# Side-chain swaps in a minibinder for arsenate reductase

The target, arsenate reductase (glutaredoxin) from a Poribacteria bacterium: MAKDWTLYHNPGCSKSRAAMAYLTDEGIDVDVVEYLDAPPTEGDIRNLLGKLGLAVRDIIRDGEDEYDEAGLGDETLSDGALIAAIVKQPILLQRPIIVRGDSAVIGRPTETIDDLR

The starting 65-residue minibinder: MRAKIRKLILKYLKRYGVVASEEEIEAIIDEIEPQASGMNTSQLYDLIEDILDDRYYDYYRRKLR

Predicted starting complex, target first:
């Protein structure tokens, strides 16, 4: 049976681990994507943005060194340029992201996952 | 280390529209700094986010809904 839930996971991130624990404790069978090792494609990111209902800057971690190094503070950059930057440097992707069907949330705080139930 | 911590705090506050006094910011830095030893930027940013998310839950949740 295809899994209905997907978790974009970084094991080094406390909120991502909390999301995993939440899903496990609720008995939800989740497909885990360790996106630092299996980077999302540009299409994957556009699909996630649609499911989240967010702008690309809402899912970029502006506190990472890679953000400044890529000059992403330039507000004139197109969405395409920003998406390409995430593909190149997946650490820039906000995490965790939990997907169910056509909807997704950022699990910050972890209780936000309840919105998908 | 403190300057880097402050920079990341200020980015968070600006992103989520949170207003905090200089005294409050200094207190947060004091809480983070002892835990920051040996961390790279990504680890430090995660720690800062954890602390600030707990402190400013309503602002953060409102911006991400």
């Amino acid at each position: 049976m295809a899994k209905d839930w997907t978790l974009y996971h970084n094991p080094g991130c406390s909120k991502s681990r909390a999301a995993m624990a939440y899903l496990t404790d609720e008995g939800i069978d989740v497909d885990v994507v360790e996106y630092l090792d299996a980077p999302p494609t540009e299409g994957d990111i556009r699909n996630l943005l649609g499911k989240l209902g967010l702008a690309v800057r809402d899912i970029i971690r502006d506190g990472e060194d890679e953000y400044d190094e890529a000059g992403l503070g330039d507000e004139t950059l197109s969405d395409g340029a920003l998406i390409a930057a995430i593909v190149k440097q997946p650490i820039l992707l906000q995490r965790p992201i939990i997907v169910r069907g056509d909807s997704a949330v950022i699990g910050r705080p972890t209780e936000t996952i309840d919105d998908l139930r | 280390m403190r300057a880097k911590i402050r920079k990341l705090i200020l980015k968070y506050l600006k992103r989520y529209g949170v207003v905090a006094s200089e005294e409050e910011i200094e207190a947060i830095i004091d809480e983070i700094e002892p835990q920051a030893s040996g961390m790279n930027t990504s680890q430090l940013y995660d720690l800062i986010e954890d602390i600030l998310d707990d402190r400013y839950y309503d602002y953060y949740r409102r911006k991400l809904r």

The site combined an acidic stretch of the target (Asp58, Asp62, Glu64, Asp65 and Asp68, around Gly63) with a basic group (Lys15, Arg61, Arg95 and Arg108). Binder helix 1 presented Lys7, Leu8, Lys11 and Arg15 to the acidic stretch. Helix 3 met it with Thr41, Ser42 and Tyr45, and faced the basic group with Asp46, Glu49 and Asp50.

All structures and binding effects described here were computed, not measured. Each variant was built on and compared with the parent, the best design up to that point. Swapped residues always belong to the binder.

1. The first variant combined Leu8 to Ile in helix 1 with Tyr45 to Phe in helix 3. Leu8 had rested on target Gly63, while Tyr45 had packed against Arg61, Gly63 and Glu64 and hydrogen-bonded to Asp62 and the Gly63 backbone. The pair was predicted to improve binding and became the parent. Ile8 only grazed Gly63, and Phe45 still packed on Arg61 and Gly63, suggesting that the hydroxyl was dispensable. Binder Lys4 and Asp46 gained salt bridges to target Asp65 and Arg108, respectively, while binder Glu49 lost both of its own. Neither swap could be credited separately.

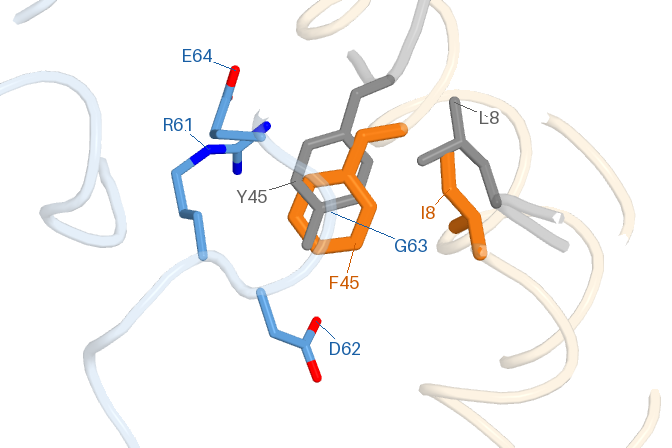
Tyr45 to Phe and Leu8 to Ile near target Arg61, Asp62, Gly63 and Glu64, with old side chains gray, new ones orange and target residues blue. Only one of the repeated predictions is pictured each time, with dashes for its possible hydrogen bonds; some don't hold up in repeat predictions, and the text doesn't count them.

2. Ser42 to Ala changed a helix 3 residue that had hydrogen-bonded to target Glu64 and, through the backbone, to Arg61. This was computed to be strongly unfavorable, and no reliable pose emerged. Alanine lacks serine's hydroxyl, so the bond to Glu64 probably helped to seat the helix.

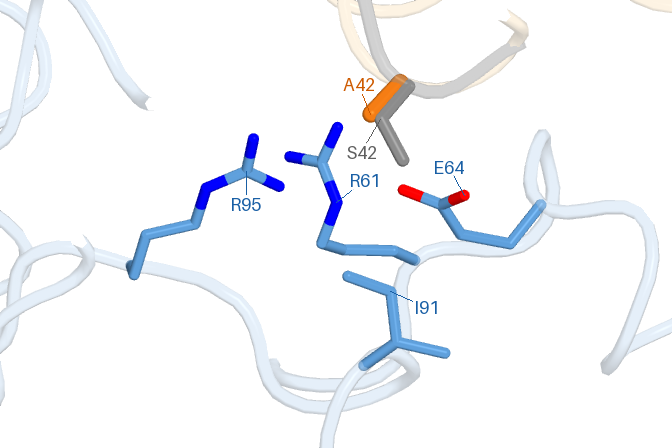
Ser42 to Ala, overlaid on the parent's pose, with target Arg61, Glu64, Ile91 and Arg95.

3. Ser42 to Ala was next paired with Phe45 to Met, altering both the hydrogen bond to target Glu64 and the ring lying on Arg61 and Gly63. The pair was predicted to impair binding severely, leaving the placement uncertain. Because Ala42 had been so costly alone, this revealed little about methionine.

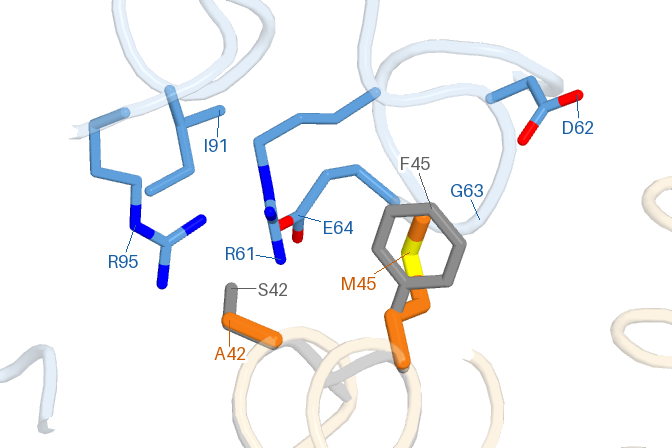
Phe45 to Met and Ser42 to Ala, overlaid on the parent's pose, with target Arg61 through Glu64, Ile91 and Arg95.

4. Phe45 to Trp came with Asp50 to Glu, both in helix 3. Phe45 had covered target Arg61 and Gly63, and Asp50 had formed a salt bridge with target Lys15. Together they were computed to be highly unfavorable, with no dependable model of the complex. Both swaps preserved chemistry but added size, so a crowded ring or a misplaced carboxylate could have been responsible.

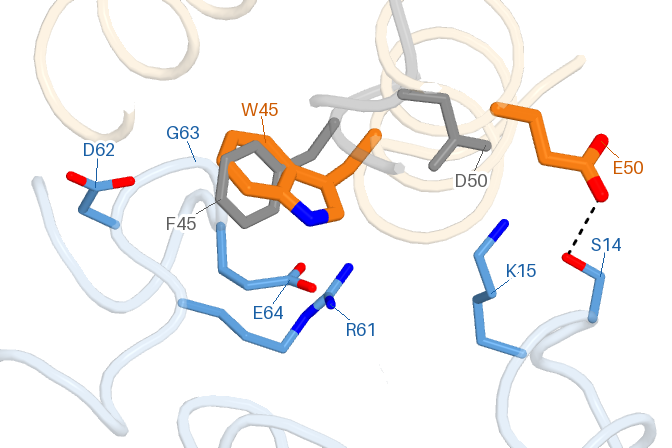
Phe45 to Trp and Asp50 to Glu, with target Ser14, Lys15 and Arg61 through Glu64.

5. Arg15 to Lys in helix 1 accompanied Tyr60 to His in helix 4. In this parent, Arg15 had formed a salt bridge with target Asp62, and Tyr60 had leaned on Arg108. Predicted binding was essentially unchanged, and the parent stayed. The new lysine scarcely reached Asp62 and His60 held no lasting contact, suggesting that neither original interaction was essential here.

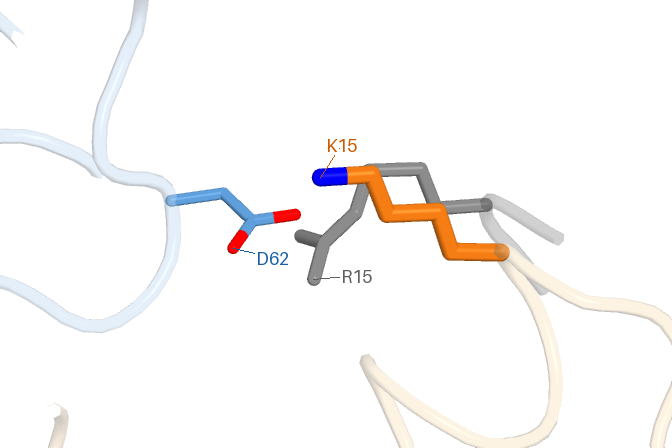
Arg15 to Lys, with target Asp62.

6. Arg15 to Tyr, made alone, replaced the same salt bridge partner of target Asp62. The swap was predicted to improve binding and was carried forward. Tyr15 packed against target Asp58 and hydrogen-bonded to it, while binder Glu49 regained salt bridges to Arg61 and Arg108 and added a hydrogen bond to Gln94. A ring bearing a hydroxyl offers both surface contact and a donor for a carboxylate, which may have seated the binder better than either flexible cation.

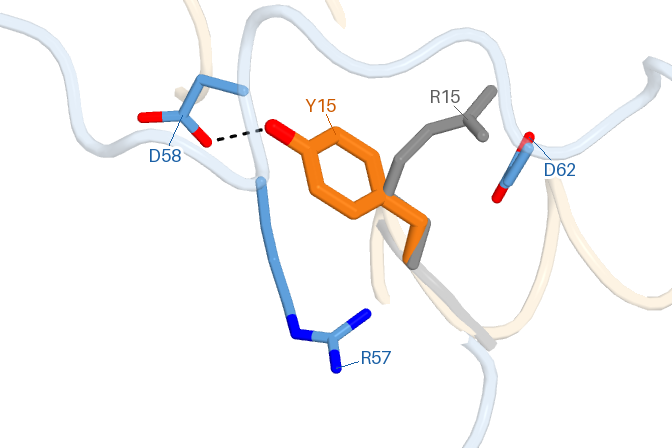
Arg15 to Tyr, with target Arg57, Asp58 and Asp62.

7. Ser42 to Glu was combined with Lys63 to Tyr in helix 4. Ser42 had hydrogen-bonded to target Glu64, whereas Lys63 had only brushed Asp58. The variant was computed to be very unfavorable and could not be placed with confidence. Like alanine, glutamate removed the hydroxyl, and it may also have repelled Glu64, although a contribution from Tyr63 could not be excluded.

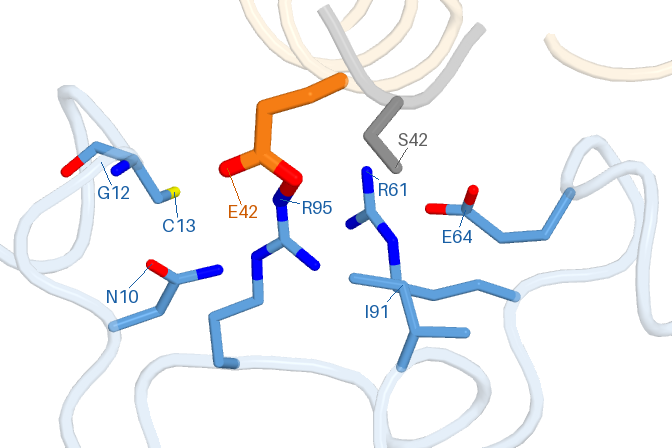
Ser42 to Glu, with target residues including Cys13, Arg61, Glu64 and Arg95.

8. Asp53 to Ile put a branched hydrophobic side chain at a helix 3 position that had no stable contact with the target. It was predicted to impair binding substantially. Ile53 found no steady partner either, and the only new contact was binder Glu49 packing against target Arg108. The contacts did not explain the loss.

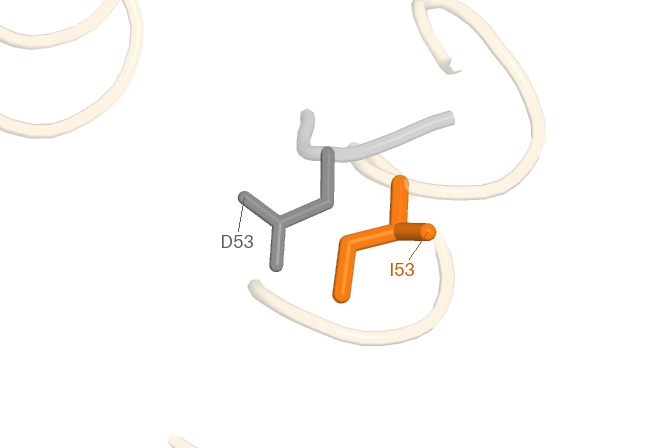
Asp53 to Ile, with no target residue near enough to draw.

9. Phe45 to Lys and Glu49 to Met altered consecutive turns of helix 3. Phe45 had lain on target Arg61 and Gly63, and Glu49 had paired with Arg61 and Arg108 and hydrogen-bonded to Gln94. A large impairment of binding was predicted, with no trustworthy pose. Adding a positive charge and removing a negative one beside target arginines plausibly cost attraction, as well as the ring's packing.

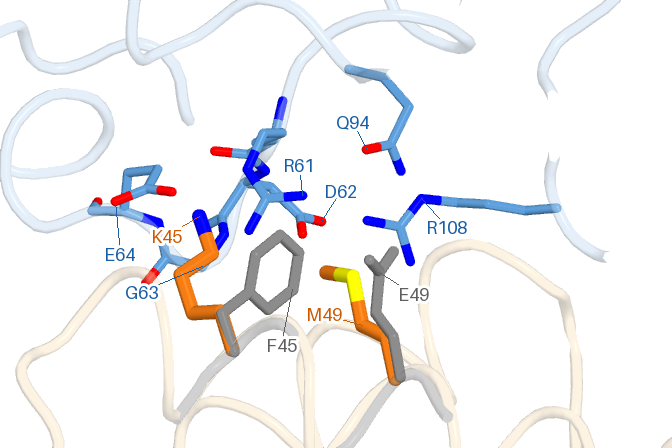
Glu49 to Met and Phe45 to Lys, overlaid on the parent's pose, with target Arg61 through Glu64, Gln94 and Arg108.

10. Ile32 to Leu in helix 2 was joined by Tyr60 to Phe. Ile32 had made no regular target contact, while Tyr60 had packed on target Arg108 and hydrogen-bonded to its backbone. These conservative swaps were computed to be strongly unfavorable, and the binding position became uncertain. The missing hydroxyl may have mattered, but histidine had been tolerated there in an earlier parent, so altered packing within the binder around Leu32 was also possible.

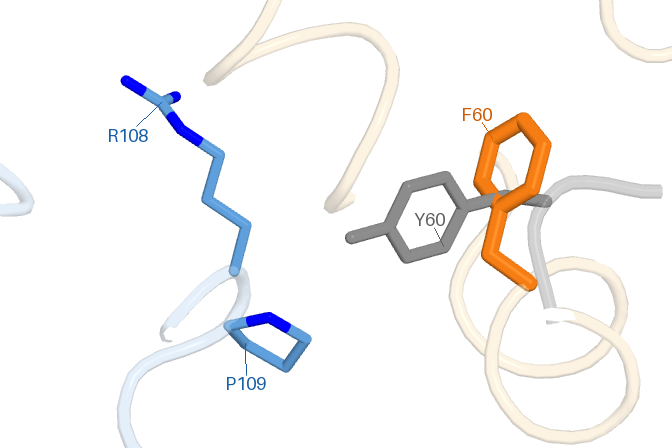
Tyr60 to Phe, with target Arg108 and Pro109.

11. Lys11 to Glu and Asp46 to Tyr involved both charged regions. Lys11 had formed a salt bridge with target Asp68, packed on Asp62 and hydrogen-bonded to its backbone. Asp46 had bridged target Arg61, Arg95 and Arg108. The combination was predicted to impair binding greatly and gave no convincing complex. Either change could have sufficed, since one put an acid among acids and the other took a shared counter-charge from three arginines.

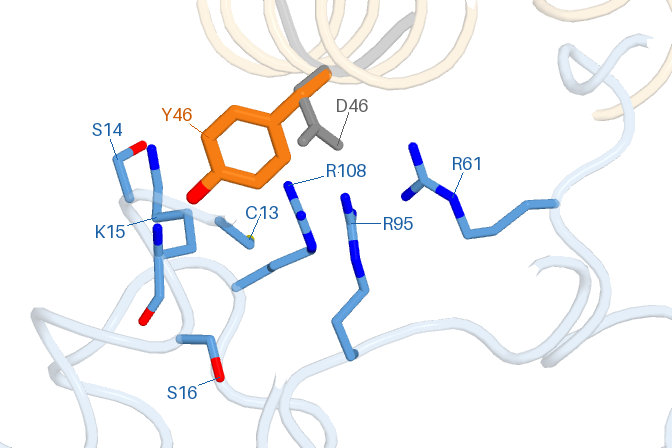
Asp46 to Tyr, overlaid on the parent's pose, with target residues including Lys15, Arg61, Arg95 and Arg108.

12. Tyr15 to Leu and Phe45 to Leu replaced two rings, the first packed against and hydrogen-bonded to target Asp58, the second resting on Arg61 and Gly63. The result was computed to be highly unfavorable, without a credible pose. Leucine is hydrophobic but offers neither a flat face nor a hydroxyl, so shape may have mattered at one or both positions.

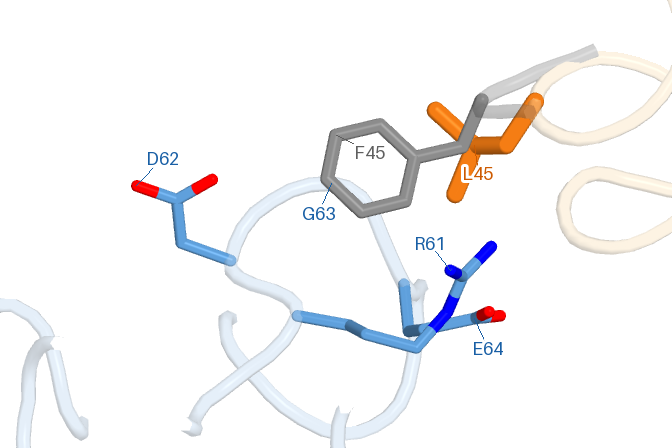
Phe45 to Leu, with target Arg61 through Glu64.

13. Lys11 to His was paired with Arg65 to Leu at the binder's C-terminus. Lys11 had engaged target Asp62 and Asp68, while Arg65 had hydrogen-bonded to Thr112 and formed a salt bridge with Asp115. These swaps were predicted to impair binding sharply, and the pose was left unresolved. Histidine is shorter than lysine and mostly neutral, so two salt bridges were probably forfeited, with their separate costs unknown.

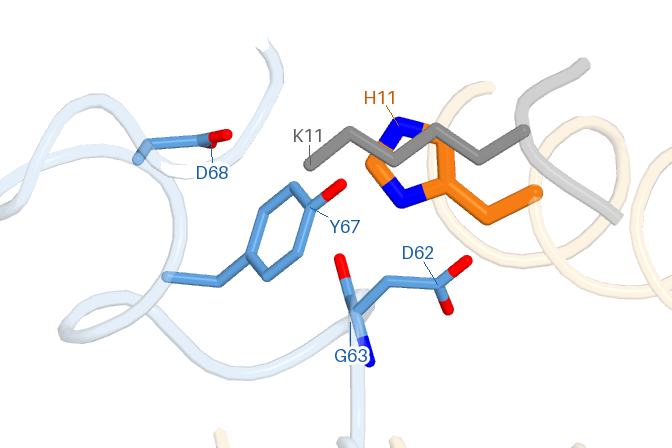
Lys11 to His, with target Asp62, Gly63, Tyr67 and Asp68.

14. Lys4 to Glu in helix 1 came with Gln43 to Asp in helix 3. Lys4 had formed a salt bridge with target Asp65, and Gln43 had lacked a steady partner. The computed effect was very unfavorable, with no reliable placement. Repulsion between Glu4 and Asp65 was the simplest explanation, though Asp43 might have contributed.

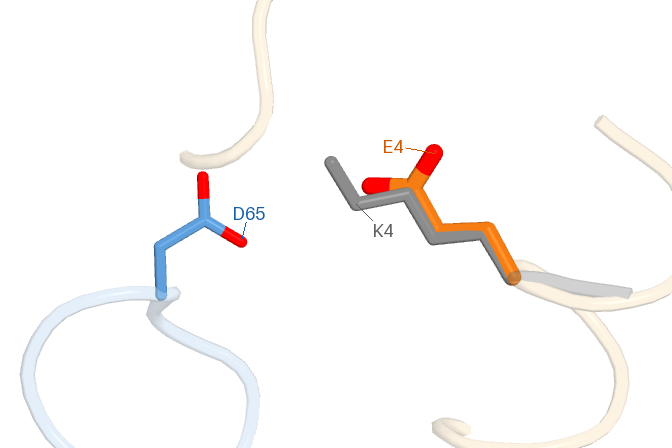
Lys4 to Glu, overlaid on the parent's pose, with target Asp65.

15. Asp53 to Ile returned, this time with Asp54 to Glu. Neither helix 3 aspartate had held a stable target contact. The pair was predicted to improve binding greatly and became the parent. Ile53 just reached target Arg108, and Glu54 had no lasting partner. Binder Tyr15 added packing on Arg57 and a hydrogen bond to the Asp58 backbone, while Glu49 lost its bridge to Arg61. Since Ile53 alone had been unfavorable in the same parent, Glu54 made the difference in its presence, although it was never tried alone. Glutamate favors helices more than aspartate does and may have acted through the binder's shape, but the contacts left the reversal largely unexplained.

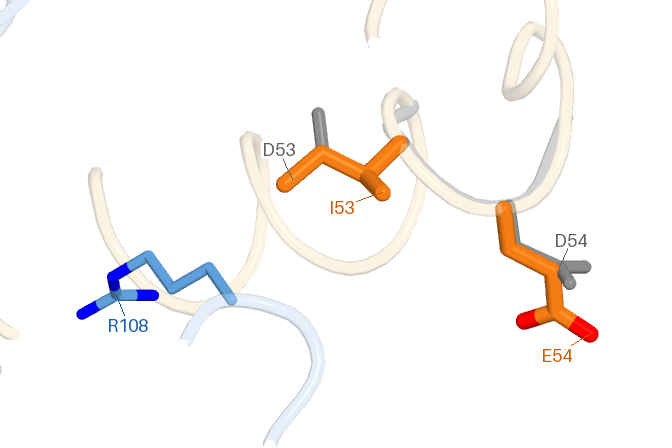
Asp53 to Ile and Asp54 to Glu, with target Arg108.

16. Arg61 to Asn changed a residue in binder helix 4 that had no persistent contact with the target. This was computed to be strongly unfavorable, and no dependable pose was found. No lost contact accounted for it, although asparagine's weak helix preference or the missing charge might have.

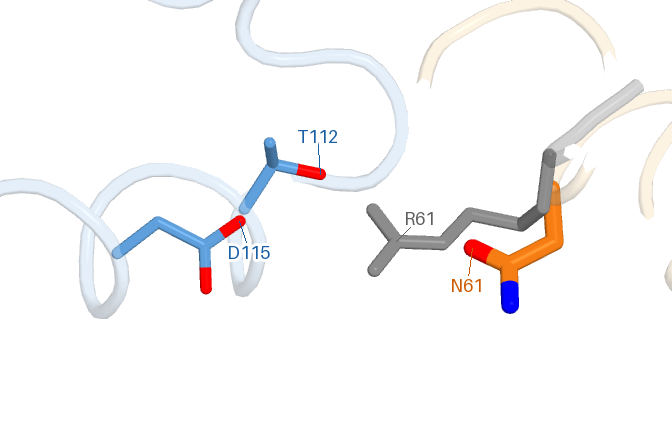
Binder Arg61 to Asn, with target Thr112 and Asp115.

The best design was variant 15, carrying Leu8 to Ile, Arg15 to Tyr, Tyr45 to Phe, Asp53 to Ile and Asp54 to Glu. Its interface was modelled with confidence, and it was predicted to bind far better than the start.

Its sequence: MRAKIRKIILKYLKYYGVVASEEEIEAIIDEIEPQASGMNTSQLFDLIEDILIERYYDYYRRKLR

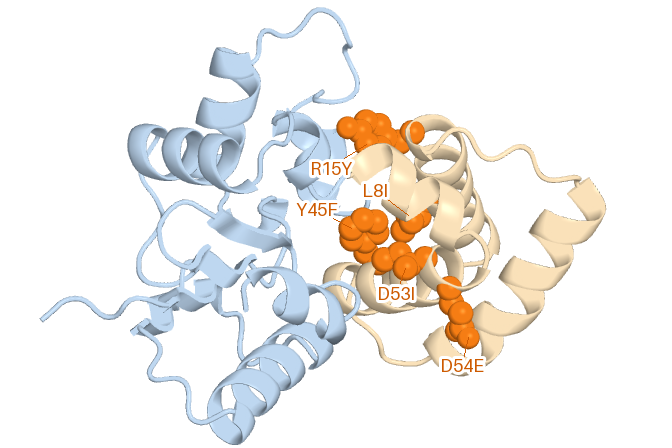
The final complex, with the target pale blue, the binder pale orange and side chains differing from the start as orange spheres.

For this target, the predictions favored a binder matching both charged regions. On helix 1, that meant lysines at 4, 7 and 11 facing target Asp65 and Asp68, and Tyr15 against Arg57 and Asp58. On helix 3, it meant acids at 46, 49 and 50 facing target Arg61, Arg95, Arg108 and Lys15. Between these, binder Ile8 and Phe45 covered target Gly63, Thr41 met Asp65, and Ser42 offered a small hydroxyl to Glu64. At the edge, binder Tyr60 reached target Arg108, and Leu64 packed on Leu54 and Asp58.

Single swaps gave the clearest support for binder Tyr15, Ser42 and Arg61. Paired swaps argued, less decisively, against reversing or removing interface charges and against replacing Phe45 with larger, aliphatic or charged side chains. The predictions also discouraged treating positions without target contacts as free to change, and favored Ile53 only alongside Glu54.